Designing a minibinder against a putative PadR family transcriptional regulator

The target is a putative transcriptional regulator of the PadR family.

Target sequence: MGMNDRGESLSPAGALPLLILRVLQSESLHGYAIAQRIHLLSREVLAVEEGLLYPTLQKMLRKGWVEAEWGISETNRKVRFYRLTRPGRAHLDQELASYGRITKAIQEVLRTA

Starting binder sequence: MTEKEKRLLEIVFEMIKKKGMPSLDVPLEEMAKETGLTEKEVNKTLDENRDEIEEYALKKYGQ

A model of the two together, with the target as the first chain:
């Protein structure tokens, strides 16, 4: 199960761009901080591996949903910080609506089975 | 560019080559120690060569 063109993925990997966009909504973050924030906000359920995170970020850069700039982290390391672009914000809004619709549909099937 | 700055860039390219990831993560204190540059000089040299470093990283991991 991969990423959904309409944000209709049912797997954590398929939801990853949505989650990245969501945590970047309030501030720019470097990659480790993005993964750490997802882990924290999911109450430690979602542990995003570097091997999935960075290819996803690279794809999102190519799509123009995020952009990157070098900065210095709180641990004194030169890293790339990612931030949400206007196209990324629009995609986030669209994906949130689609995700809500799909989760409702799944809950309806599970409720009536 | 100085010999210390050349050494810094060589180390950074080796880190990118060995990490196998598109993310750049350069420890300023360690690089200063390795090269004899100050941390401020490390940061400045990385900024001045950002495009070359990012292009190298992209070639290695943008496939």
């Amino acid at each position: 199960m991969g990423m959904n063109d309409r944000g209709e993925s049912l797997s954590p990997a398929g939801a990853l761009p949505l989650l990245i966009l969501r945590v970047l909504q309030s501030e720019s973050l470097h990659g480790y901080a993005i993964a750490q924030r997802i882990h924290l906000l999911s109450r430690e359920v979602l542990a995003v591996e570097e091997g999935l995170l960075y290819p996803t970020l690279q794809k999102m850069l190519r799509k123009g949903w995020v952009e990157a700039e070098w900065g210095i982290s709180e641990t004194n390391r030169k890293v790339r910080f990612y931030r949400l672009t206007r196209p990324g914000r629009a995609h986030l809004d669209q994906e949130l609506a689609s995700y809500g619709r799909i989760t409702k549909a799944i809950q309806e099937v599970l409720r009536t089975a | 560019m100085t010999e210390k700055e050349k050494r810094l860039l060589e180390i950074v390219f080796e880190m990118i080559k060995k990490k196998g990831m598109p993310s750049l993560d350069v420890p300023l204190e360690e690089m200063a120690k390795e090269t004899g540059l100050t941390e401020k000089e490390v940061n400045k040299t990385l900024d001045e060569n950002r495009d070359e470093i990012e292009e190298y990283a992209l070639k290695k991991y943008g496939q």

Every structure and outcome described here comes from computational prediction, not from measurement.

The first candidate carries M21L, in the binder's loop after helix 1, and it ranks better than the starting design. M21 has no consistent contact with the target, whereas L21 rests against the target's strand residues W70 and R80. Salt bridges also appear from binder K19 to target E50 and from binder E54 to target R80. Leucine is branched and less flexible than methionine, so it probably settles more readily against the indole ring and the arginine's aliphatic stem. This candidate becomes the incumbent.

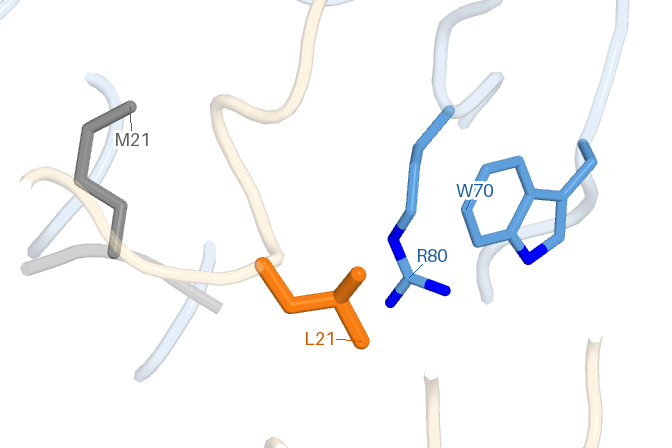
M21L beside target W70 and R80, with the old binder laid onto the new pose; in the close-ups the old side chain is gray, the new one orange and the target's residues blue. Dashes in these pictures mark polar contacts in a single prediction; the discussion ignores those that don't recur across predictions.

L46Y, in binder helix 3, comes out far behind in the prediction. L46 lies against target K78, and the tyrosine keeps that contact while also reaching target W70. Binder V26 picks up a contact with K78 too, but binder I53 leaves W70 and the salt bridge from binder E54 to target R80 is lost. The larger ring may push the rest of helix 3 out of place, costing more than it adds. L46 stays.

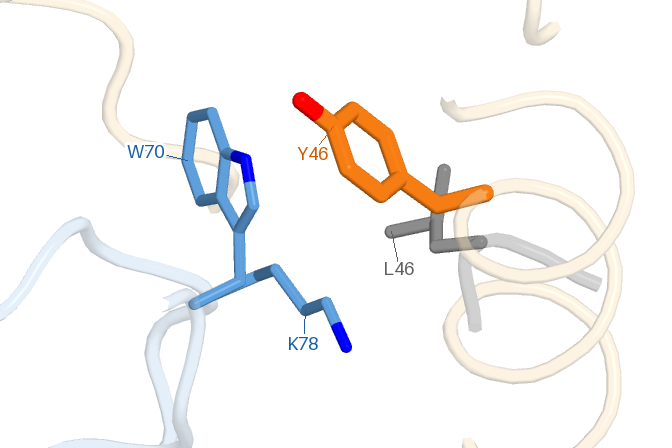
L46Y with target W70 and K78.

With D25G in the binder's loop, the candidate ranks worse than the incumbent. D25 touches target R77 and V79 and forms a salt bridge with R77; glycine offers only a backbone hydrogen bond to R77. The pose shifts, bringing binder S23 to target G31, Y32 and E50, while binder K19, L21 and P22 lose their respective contacts with target E50, R80 and Q58. Removing the side chain plausibly leaves the loop too free to hold its position, and the edit is dropped.

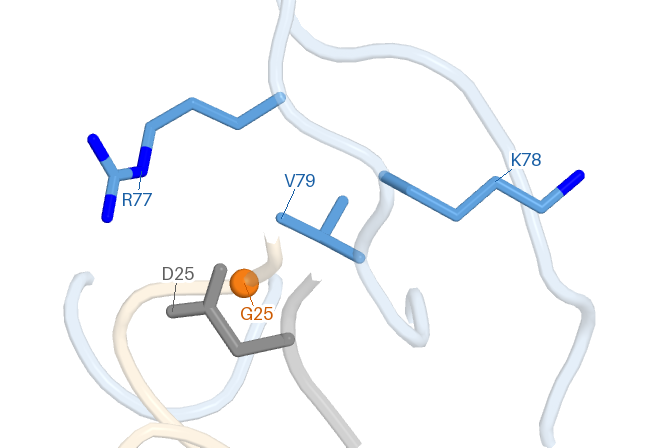
D25G with target R77, K78 and V79.

V26Q, one step along the loop, is expected to give a much weaker binder. Valine and glutamine both make a backbone-to-backbone hydrogen bond with target K78, so the direct contact does not explain the difference. Nearby, binder D25 stops lying against target R77 and gains a backbone hydrogen bond to it, and the bridge from binder K19 to target E50 disappears. Valine's beta-branched side chain favors an extended backbone and may support the loop from within. The incumbent keeps it.

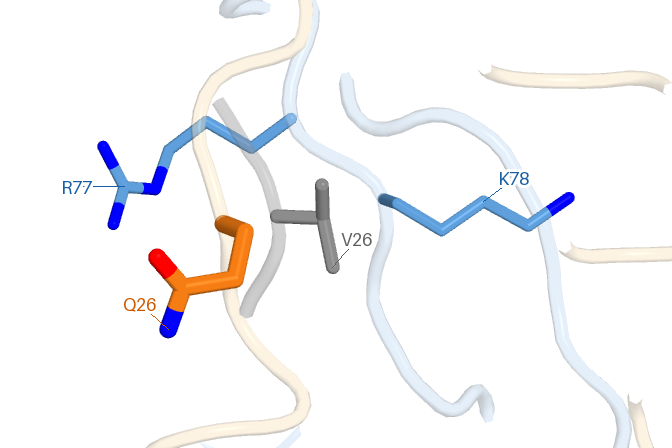
V26Q with target R77 and K78.

The next candidate, E54L in binder helix 3, ranks worse. E54 hydrogen-bonds to target W70 and forms a salt bridge with target R80, while L54 makes no lasting contact, and neighboring I53 also comes away from W70. A carboxylate can accept a hydrogen bond from the indole NH and pair with arginine, and leucine can do neither. That probably accounts for the decline, and E54 is retained.

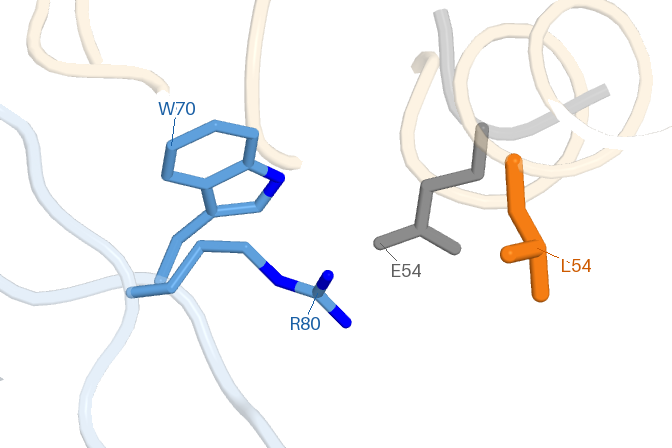
E54L with target W70 and R80.

D25S returns to the loop and comes out ahead in the prediction. The aspartate's salt bridge with target R77 goes, as does its packing against R77 and V79. Serine instead hydrogen-bonds to R77 through both its backbone and its side chain. Taken with the glycine result, this suggests that a small polar side chain serves the position well and that a negative charge is unnecessary, even beside an arginine. The incumbent now carries M21L/D25S.

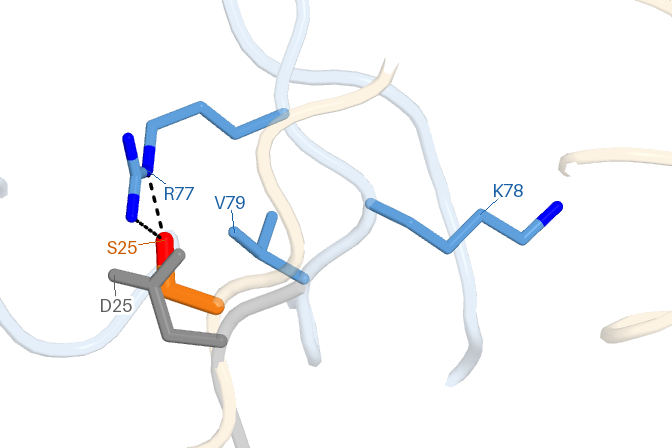
D25S with target R77, K78 and V79.

P22D/M31K/T38S ranks far worse, and the prediction cannot place this binder on the target with confidence. In the incumbent, loop residue P22 sits against target Y54 and its backbone hydrogen-bonds to target Y82. Neither M31 in binder helix 2 nor T38 in the following loop has a consistent target contact. Losing a rigid proline beside an aromatic ring is an obvious suspect, but a lysine at 31 could also disturb the binder's own fold. The edits cannot be separated, and none is kept.

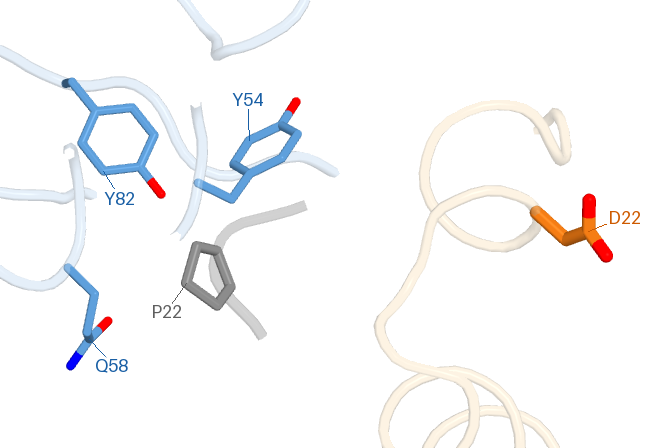
P22D with target Y54, Q58 and Y82, the variant laid onto the earlier design's pose.

F13Y/S23A/E39Q is predicted to be a stronger binder than the incumbent. Position 13, in binder helix 1, makes no regular target contact with either ring. A23 in the loop lies against target Y54 as serine did, and Q39 in helix 3 keeps the glutamate's hydrogen bond to target N76. The new contact is elsewhere, between the binder's terminal Q63 and target Q58. Alanine is a reasonable partner for an aromatic ring, and an amide for asparagine, but the contacts do not single out any edit as the cause. All three join the incumbent.

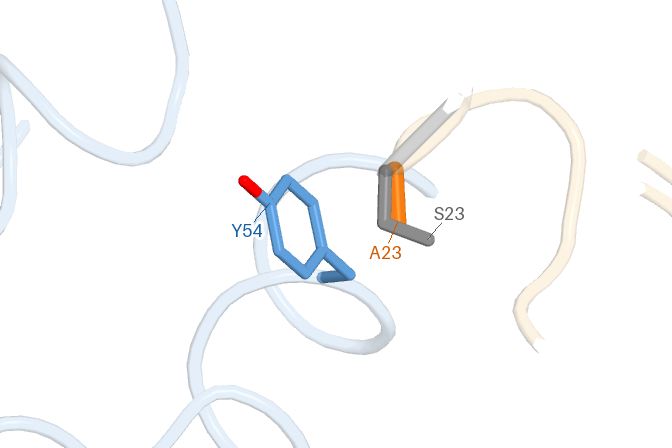
S23A with target Y54.

P22E/L24K/R50I falls far behind in the prediction. In the binder's loop, P22 had contacted target Y54, Q58 and Y82, whereas E22 ends up near the like charge of target E50. L24 had rested on target W70, and K24 lies against target Y54 instead. In helix 3, I50 touches W70 just as R50 did. Binder E54 gains some packing with target R80, but binder L21 loses both W70 and R80, and binder K19 loses its bridge to E50. Charge repulsion and the loss of leucine contacts at W70 could both contribute, and the whole set is discarded.

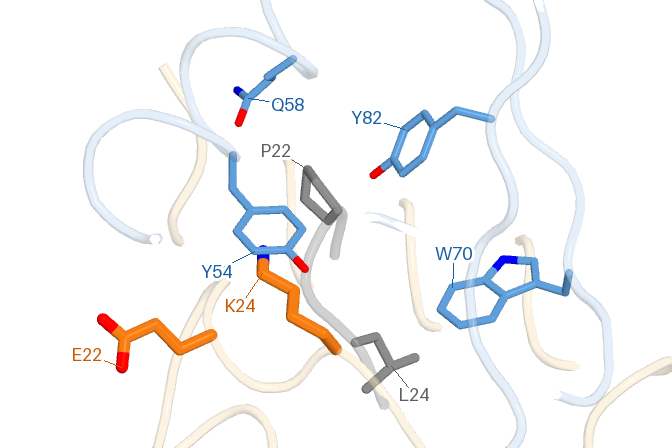
L24K and P22E with target Y54, Q58, W70 and Y82.

The candidate with L28Y/E29Y/E54D ranks far worse and has no reliable placement on the target. In the incumbent, L28 in binder helix 2 nestles against target I72 and N76 and shares a backbone hydrogen bond with N76, which E29 only grazes. Adjacent tyrosines might crowd this spot, while aspartate at 54 in helix 3 may be too short to reach target W70 and R80. Either could matter, and the incumbent is unchanged.

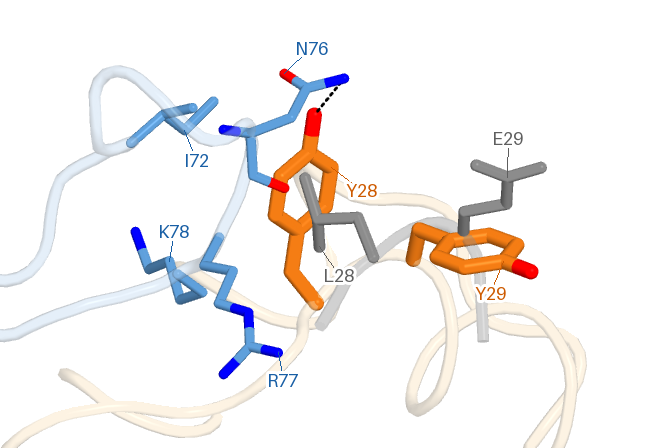
L28Y and E29Y with target I72, N76, R77 and K78.

L28Q/L46I/E54R is also expected to bind far more weakly, again without a trustworthy model of the complex. It puts a polar residue where binder L28 meets target I72, changes the branching where binder L46 meets target K78, and reverses the charge that pairs with target R80. Arginine facing arginine looks unfavorable, although this candidate does not test that alone. These edits are set aside.

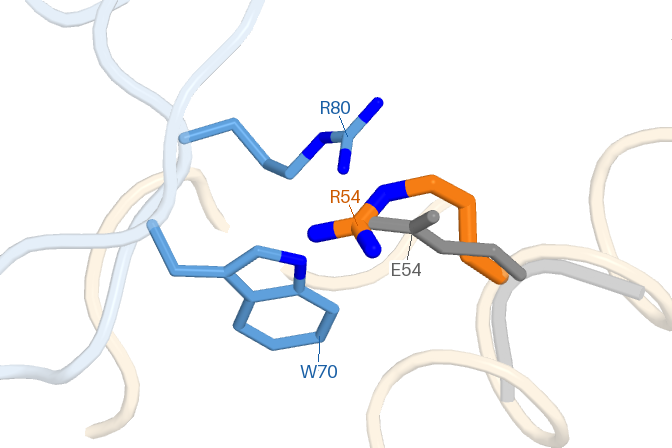
E54R with target W70 and R80, the variant laid onto the earlier design's pose.

A23K, alone in the binder's loop, ranks worse. The lysine keeps alanine's contact with target Y54 and adds a salt bridge to target E50, but binder K19 loses its own bridge to that glutamate. The lysines seem to compete for the same partner, so the design accommodates a long, flexible side chain for no net gain in charge pairing. A23 remains.

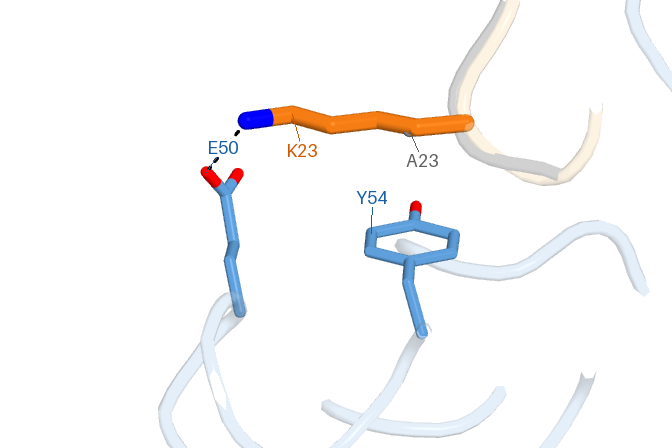
A23K with target E50 and Y54.

Q39M/N43G/E54K, all in binder helix 3, comes out well behind the incumbent in the prediction, by a large margin. Q39 hydrogen-bonds to target N76 and N43 to target K78, but M39 and G43 only brush those residues. K54 loses the glutamate's interactions with target W70 and R80 and finds no replacement. Binder L21 and I53 also leave W70, and binder L28 leaves target I72. Stripping polar partners along the helix, and putting a helix-weakening glycine into it, probably loosens the whole face, though the share of each edit is unknown. None is carried forward.

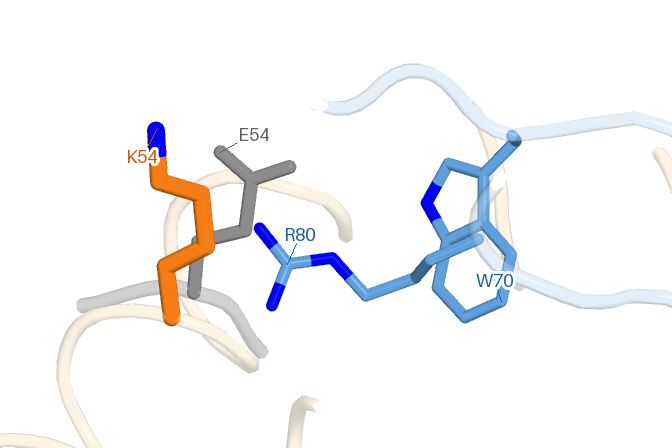
E54K with target W70 and R80.

V26Q/L28F/L46G ranks far worse, with the binder's position left uncertain. It alters the loop residue whose backbone pairs with target K78, enlarges the helix 2 residue beside target I72 and N76, and removes the helix 3 side chain that lies against K78. V26Q already ranked far worse by itself on an earlier incumbent, so this result says little about the other two edits. The incumbent stands.

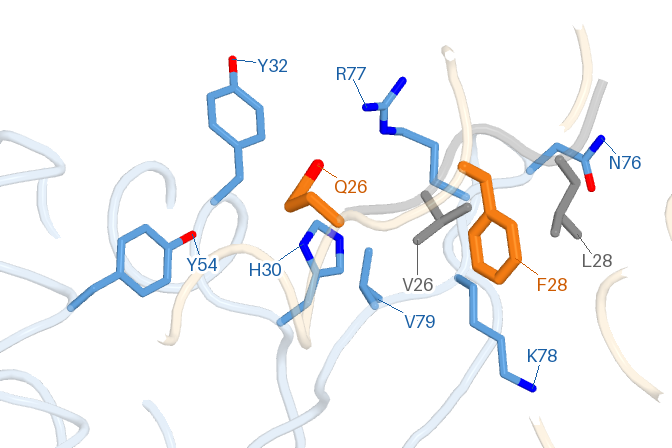
L28F and V26Q with target H30, Y32, Y54, N76, R77, K78 and V79, the variant laid onto the earlier design's pose.

For S25D/V26K/Q39V, the prediction is a much weaker binder, and no dependable pose emerges. The edits undo the serine that hydrogen-bonds to target R77, put a positive charge on the loop residue paired with target K78, and remove the helix 3 amide that binds target N76. Earlier designs docked with D25, so that reversion alone is an unlikely explanation. Losing V26 fits the earlier results, but Q39V may contribute as well. The set is not adopted.

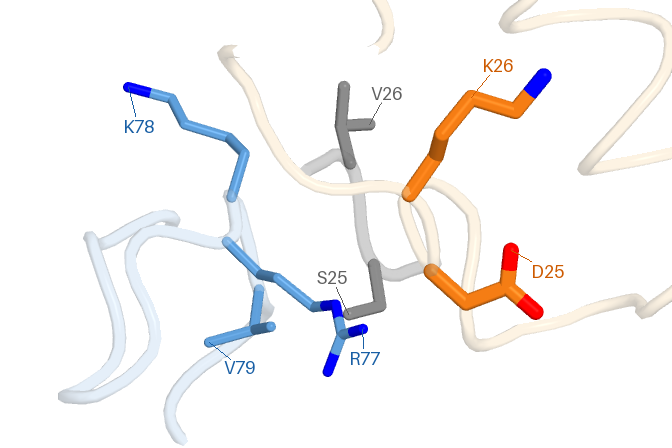
S25D and V26K with target R77, K78 and V79.

E29D, in binder helix 2, ranks level with the incumbent, near enough. Both acids make only glancing contact with target N76, so shortening the side chain presumably changes little that the target senses. E29 is left in place.

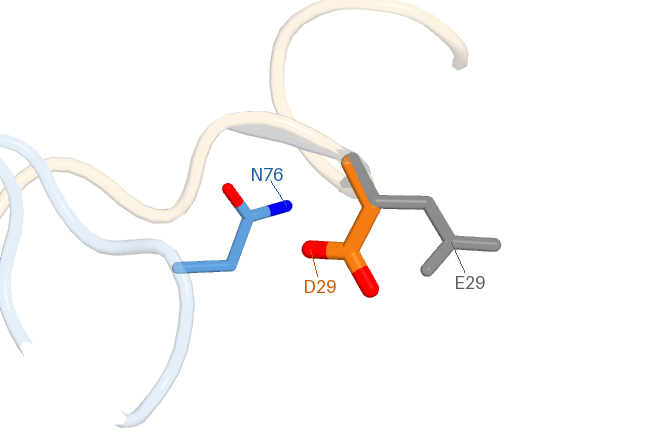
E29D with target N76.

The best design overall carries F13Y/M21L/S23A/D25S/E39Q. It ranks far better than the starting design, and its interface is predicted with confidence.

Final binder sequence: MTEKEKRLLEIVYEMIKKKGLPALSVPLEEMAKETGLTQKEVNKTLDENRDEIEEYALKKYGQ

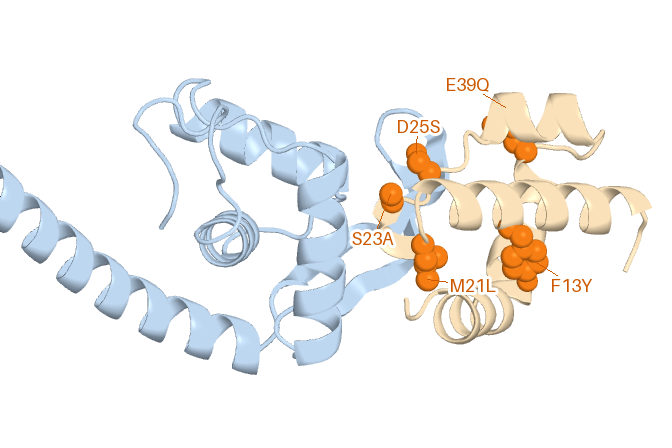
The whole final complex, with the target in pale blue, the binder in pale orange and the side chains that differ from the start as orange spheres.

On this target, the predictions favor a binder that covers W70 and runs its backbone alongside the strand residues N76 to K78. Binder L21, L24, R50 and I53 surround W70, and leucine does better than methionine at 21. Binder position 54 is best served by glutamate, which engages both W70 and R80. Along the strand, the favored binder residues are a small hydrogen-bonding serine at 25, with P27 beside it, for target R77, valine at 26 for the backbone pairing with K78, and leucine at 28 against I72 and N76. Helix 3 completes this side with Q39 at target N76, and N43, L46 and D47 around target K78. On the target's helical side, compact binder residues P22 and A23 meet Y54, K19 pairs with E50, and Q63 reaches Q58.

Single edits argue against an aromatic ring as large as tyrosine at binder position 46, glycine at 25, glutamine at 26, leucine at 54 and a competing lysine at 23. The evidence for keeping P22, L24, L28 and N43, and for avoiding a positive charge at 54, is less direct because it comes from combined edits. Throughout, the predictions favor edits that leave the surrounding contacts intact, since a new contact that displaces existing ones tends to leave the design behind.